# Refining a nanobody against TonB, mutation by mutation

A tryptophan projects from a helix of the energy transducer TonB of the Acinetobacter calcoaceticus/baumannii complex, offering a broad aromatic surface amid charged and polar neighbors. This is the site against which our nanobody is modelled. All structures and outcomes here are computed rather than measured, and real binding may differ.

Target sequence: MGPPLTIVEAEKYKQQYQKKIFKIWDVPPSSIGMSASVKVFLSDSGEIEQIIFLDKEDPKFKSSIEKAIWRASPFVLPSNPEVRKQVRKFNIKFVAK

Starting nanobody: EVQLVESGGGQVETGGSLRLSCQASGSISSFHVLAWFRQRPGKEREFVATIFVEDGRITYGSSVKGRFTISRDNAKSTVYLQMNSLKPEDTAVYYCYALGDDDSSWGQGTQVTVSS

Here is the predicted structure of the unmutated complex.
Amino acid sequence: MGPPLTIVEAEKYKQQYQKKIFKIWDVPPSSIGMSASVKVFLSDSGEIEQIIFLDKEDPKFKSSIEKAIWRASPFVLPSNPEVRKQVRKFNIKFVAK
Amino acid sequence: EVQLVESGGGQVETGGSLRLSCQASGSISSFHVLAWFRQRPGKEREFVATIFVEDGRITYGSSVKGRFTISRDNAKSTVYLQMNSLKPEDTAVYYCYALGDDDSSWGQGTQVTVSS
């Protein structure tokens, strides 16, 4: 049996958010080979509330990621309340290639 | 390295007003984002207000919209937060945030206490 439909729908929205962020991300040449795991928290209107880096990162690499996330905001939230709750907190891994 | 120093916090009665200032050690026109966040007792740090420097877009948290105003004075390298119609729920440490090309910076925070 597959996961609940609300989880599947939430994952589709989170993938769209990640794609939007990655499209905007200007990877600094000095950051090639670095990676970061980041948690993003959104308001009920899809605005940035928090950006949490799970580990300490090189300042330029970190700033490029923060810039991409801010520039991608606000994010469109689904109308279903259960799905909205799930997409307002999402994880994303940045890999500088 | 840019340093940010907040000032203007203090105690005020419900319905009162305060103006917070955030002095930057360098030009604020070179940043991408200037913002205020707050941390209420027992809560995670949360968004209050943002200026997107490149296009001038301003956004507010839903709980403060209509009551708080973010602004800046580039000549003084200062970001402001005008807080009107204050409520006890606005009691928090308020932090200034700036995002540049090479680093992001936070201030040390200034305490705002709104008494009922």

Numbering is sequential along each chain, with no antibody scheme applied. Initially, nanobody residues V33, F37, T50, F52 and Y97 surround the tryptophan, TonB W70, while CDR3 lies along the same helix. Each mutant is compared with its parent, the best design so far.

## 1. G100T/D102Q

In CDR3, G100 grazes TonB S63, while D102 forms a salt bridge and a backbone hydrogen bond with TonB K60. The mutant ranks higher and becomes the parent.

T100 gains a backbone hydrogen bond to S63, nanobody D103 loses its own, and Q102 only brushes the target. Threonine may steady the loop better than flexible glycine, though either mutation could be responsible.

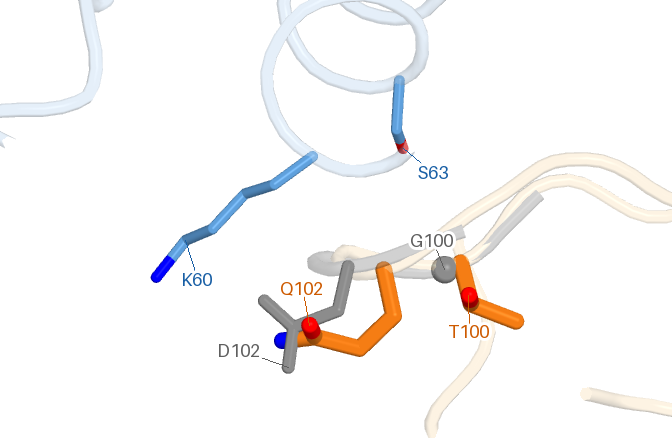
G100T/D102Q near TonB K60 and S63, with old side chains gray, new ones orange and target residues blue. In every panel, a dashed line is a polar contact in that particular model; the description keeps to bonds found in a majority of the models.

## 2. T50M/L99E

T50 in CDR2 rests against TonB W70, and L99 in CDR3 lies across TonB S63, E66 and K67. Predicted affinity is far lower.

No reliable binding pose emerges. Glutamate may be repelled by E66, and methionine may crowd the tryptophan.

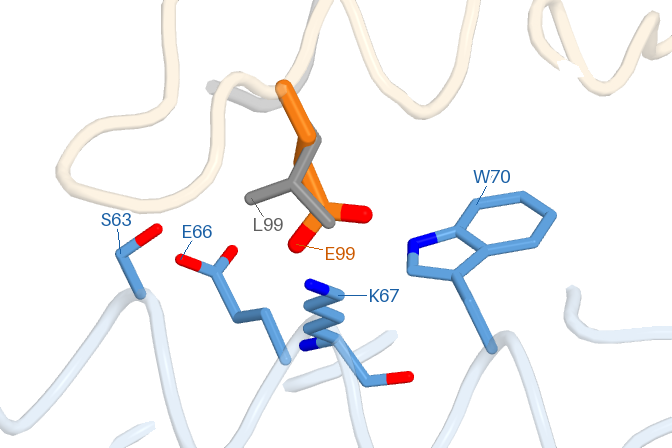
L99E overlaid on the parent's pose, with TonB S63, E66, K67 and W70.

## 3. L99A/S104D

Here L99, which covers the target helix, changes together with S104, a hydrogen-bond partner of TonB E66. Computed binding goes down sharply.

The nanobody cannot be placed with confidence. Alanine probably leaves the helix poorly covered, while aspartate would bring a like charge toward E66.

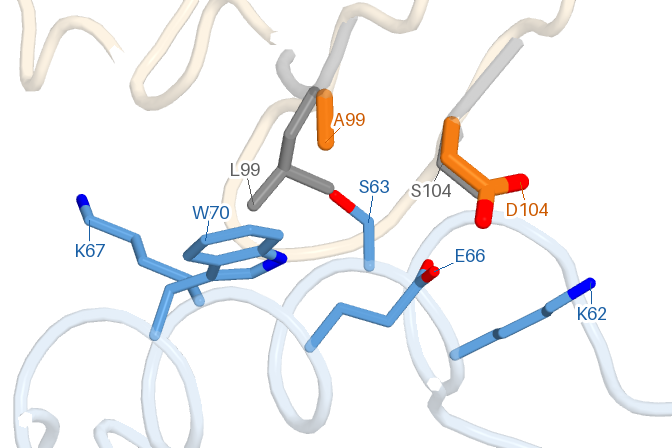
L99A/S104D overlaid on the parent's pose, with TonB S63, E66 and K67.

## 4. L99E/S104A

The same nanobody positions, both touching TonB E66, receive different side chains. The pair is predicted to be strongly deleterious.

The pose is again uncertain. Alanine cannot supply serine's hydroxyl, and glutamate is likely a poor substitute for leucine's nonpolar surface.

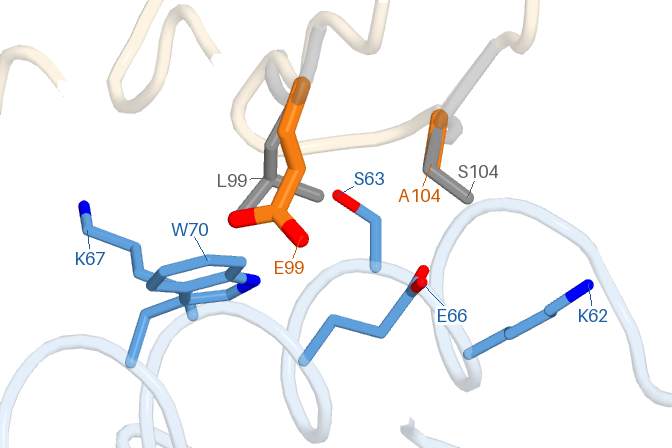
L99E/S104A overlaid on the parent's pose, with TonB S63, E66 and K67.

## 5. T100H/D101H

T100 and D101 make backbone hydrogen bonds to TonB S63, and D101 also pairs with TonB K67. This mutant is a much poorer predicted binder.

The histidines keep the backbone bonds, but the salt bridge disappears, as does a hydrogen bond from nanobody Y97 to TonB E66. Bulky rings may fit this stretch of loop badly.

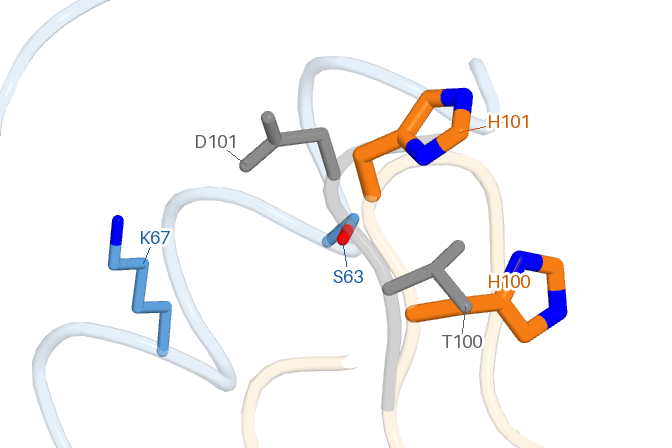
T100H/D101H beside TonB S63 and K67.

## 6. T100G/Q102G

T100 bonds through its backbone to TonB S63, whereas Q102 skims TonB P59, K60 and S63. The mutant ranks lower.

The S63 bond shifts from position 100 to 102, and nanobody Y97 loses its bond to TonB E66. The glycines may leave CDR3 too flexible, making it costlier to order against the target.

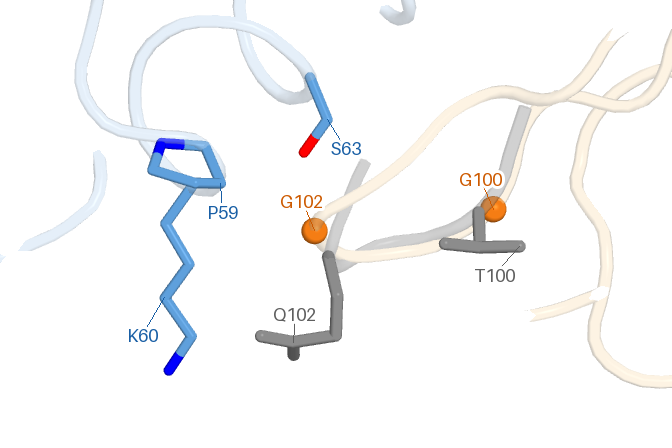
T100G/Q102G beside TonB P59, K60 and S63.

## 7. H32D/F52D

H32 in CDR1 leans on TonB K67, and F52 in CDR2 on TonB W70. Predicted affinity is lower.

D32 takes over the K67 salt bridge from nanobody D101, while nanobody D52 and E54 pair with TonB R71. These new charge pairs apparently fail to repay the lost packing against W70, perhaps because charged groups must shed water to form them.

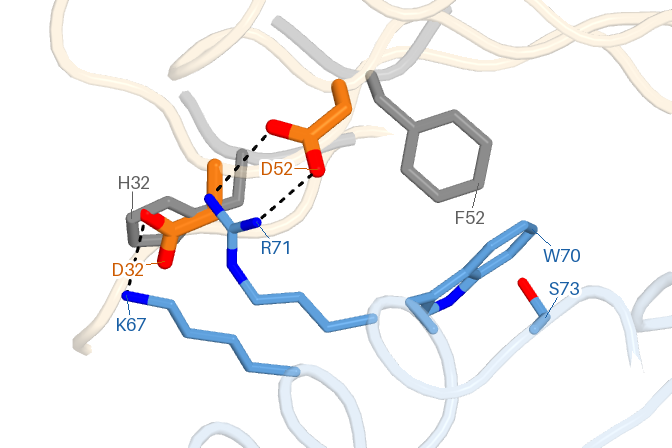
H32D/F52D beside TonB K67, W70 and R71.

## 8. D103A/S104D

D103 lightly contacts TonB P59 and S63, and S104 hydrogen-bonds to TonB E66. The mutant ranks far below the parent.

There is no dependable pose to inspect. Since L99 is intact this time, suspicion falls on placing an acid beside E66, although D103A may contribute.

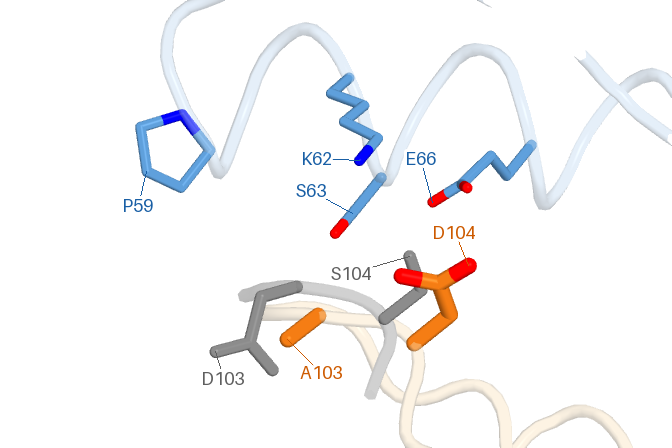
D103A/S104D with TonB P59, K62, S63 and E66.

## 9. Q102S/D103R

Both Q102 and D103 make only glancing contact around TonB P59 and S63. The change is predicted to be about neutral, so the parent stays.

Both new residues form backbone hydrogen bonds to S63. Meanwhile, nanobody T59, Y97 and D101 lose their respective interactions with TonB E47, E66 and K67. Gains and losses may cancel.

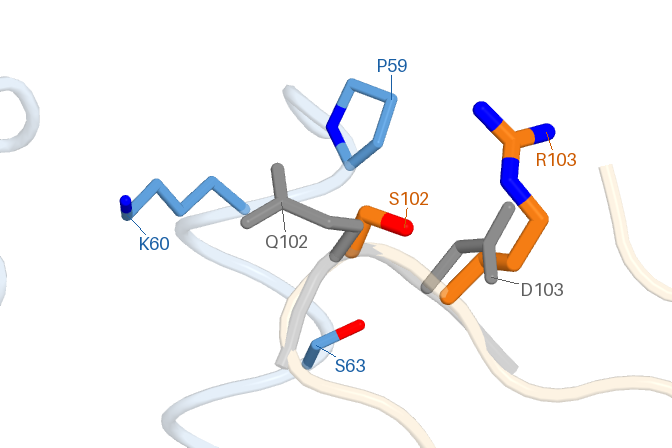
Q102S/D103R beside TonB P59, K60 and S63.

## 10. V33I/L99K

V33 in CDR1 touches TonB W70, and L99 spans TonB S63, E66 and K67. Computed binding falls steeply.

The model settles on no convincing arrangement. Lysine might have paired with E66, but it also brings positive charge near K67, and isoleucine may crowd W70.

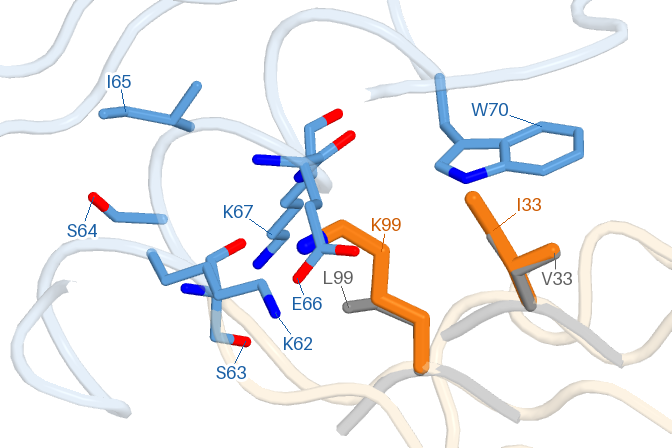
V33I/L99K overlaid on the parent's pose, with TonB S63, E66, K67 and W70.

## 11. E54Q/L99R

E54 in CDR2 just reaches TonB K67, which L99 contacts more closely. The result is a far poorer predicted binder.

Its placement is unresolved. Small, acidic and basic replacements for L99 have all fared badly, suggesting a need for nonpolar bulk, although each came with a second mutation.

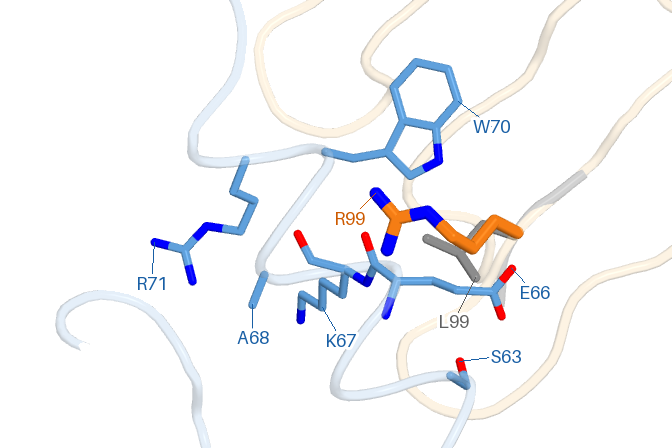
L99R overlaid on the parent's pose, with TonB S63, E66, K67 and W70.

## 12. H32N/S104E

H32 sits against TonB K67, while S104 bonds to TonB E66. Together, the mutations are predicted to be highly deleterious.

No trustworthy complex results. Repulsion from E66 would fit the earlier S104D mutants, but the effect of H32N cannot be separated out.

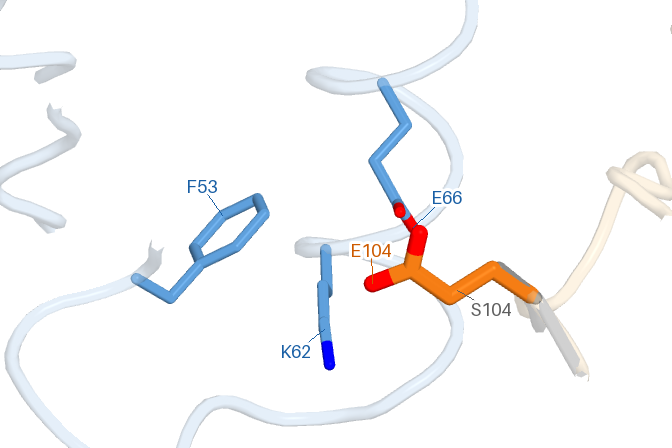
S104E overlaid on the parent's pose, with TonB F53, K62 and E66.

## 13. R57V/D101S

R57 in CDR2 hydrogen-bonds to the backbone of TonB S73, and D101 engages TonB S63 and K67. Predicted affinity is much lower.

The pose is too uncertain to read contacts from. Valine lacks arginine's reach and side-chain donors, and serine removes a charge, so both loops may lose support at once.

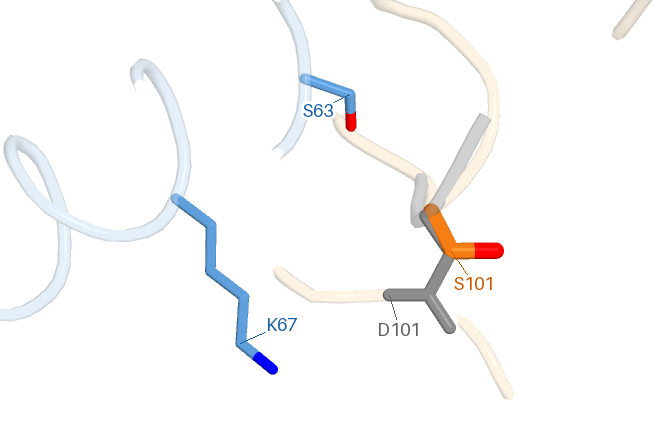
D101S with TonB S63 and K67.

## 14. F52L/D55E

F52 lies against TonB W70, while D55 has no consistent target contact. Computed binding goes up, and this mutant becomes the parent.

L52 preserves the W70 contact, and E55 lies along TonB R71 and forms a salt bridge with it. Glutamate's extra methylene plausibly supplies the reach, while leucine keeps the nonpolar surface that aspartate lacked in mutant 7. Elsewhere, nanobody D103 regains its backbone bond to TonB S63, and D101 loses its bridge to TonB K67, which thus seems dispensable.

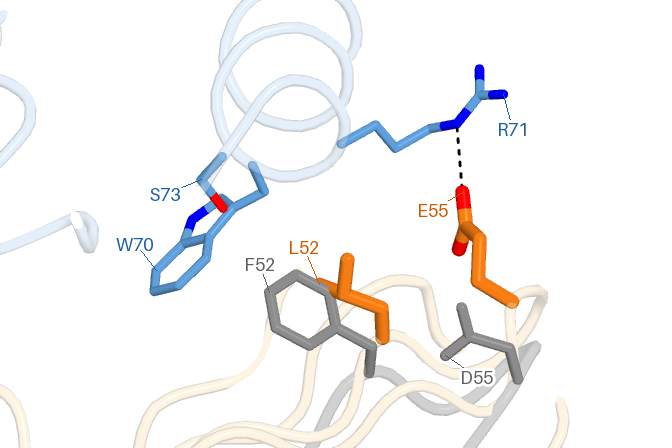
F52L/D55E beside TonB W70, R71 and S73.

## 15. E55D/Q102G

In this parent, E55 pairs with TonB R71, and Q102 makes a backbone hydrogen bond to TonB S63. The mutant ranks lower.

G102 keeps that bond, but D55 no longer holds R71, and nanobody D103 loses its S63 bond. This supports the value of length at position 55, though glycine may also loosen CDR3.

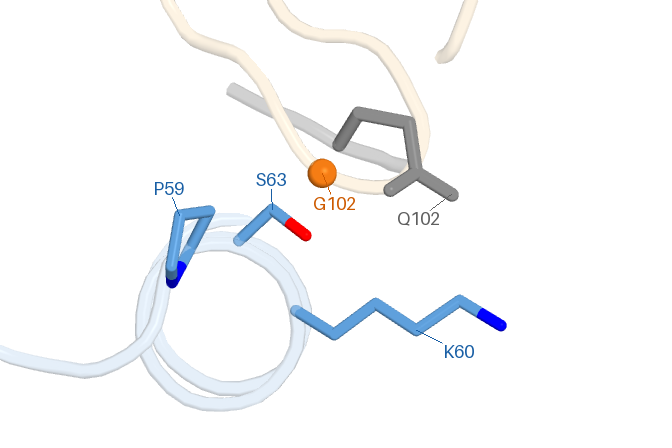
Q102G beside TonB P59, K60 and S63.

## 16. G56D/Q102T

G56 in CDR2 makes no lasting target contact, and Q102 bonds to TonB S63. The pair is predicted to be beneficial and is carried forward.

D56 also stays free of steady contact, and T102 merely grazes TonB P59 and S63. The contacts do not explain the gain.

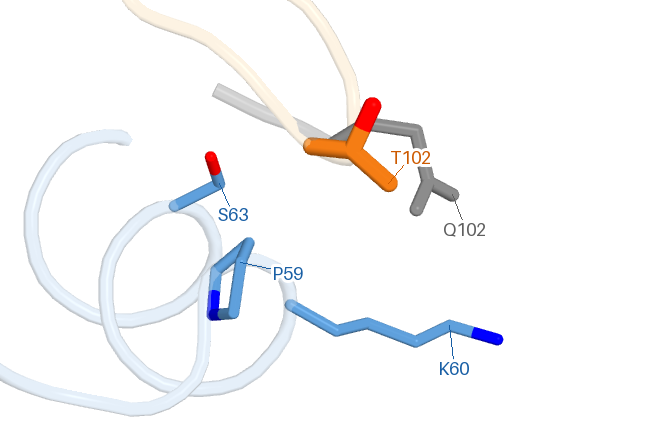
Q102T beside TonB P59, K60 and S63.

## The resulting nanobody

The best design is mutant 16, which carries F52L/D55E/G56D/G100T/D102T relative to the start. It ranks far higher than the starting nanobody, and its interface is predicted with moderate confidence.

Final sequence: EVQLVESGGGQVETGGSLRLSCQASGSISSFHVLAWFRQRPGKEREFVATILVEEDRITYGSSVKGRFTISRDNAKSTVYLQMNSLKPEDTAVYYCYALTDTDSSWGQGTQVTVSS

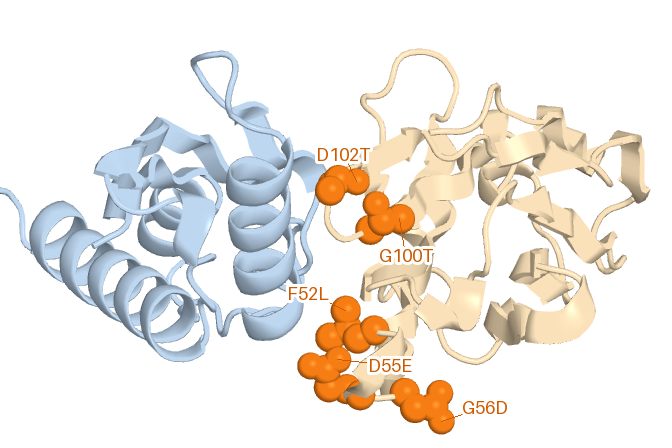
The final complex, with TonB pale blue, the nanobody pale orange and side chains that differ from the start as orange spheres.

## What TonB wants from a binder

The predictions favor a largely nonpolar cradle for TonB W70, built from nanobody V33, F37, T50, L52 and Y97, with leucine at 99 covering the adjoining helix. Around this core, they favor a glutamate at 55 that reaches TonB R71, an arginine at 57 bonding to the target backbone, and a small hydroxyl side chain at 104 facing TonB E66.

CDR3 holds TonB S63 largely through backbone bonds. The best-ranked designs keep T100 and D101, while positions 102 and 103 accept some polar variety.

Because the mutations came in pairs, single-position rules remain inferences. With that caution, the predictions argue against shrinking or charging position 99, placing an acid at 104, putting paired glycines or histidines in CDR3, and trading W70 packing for salt bridges.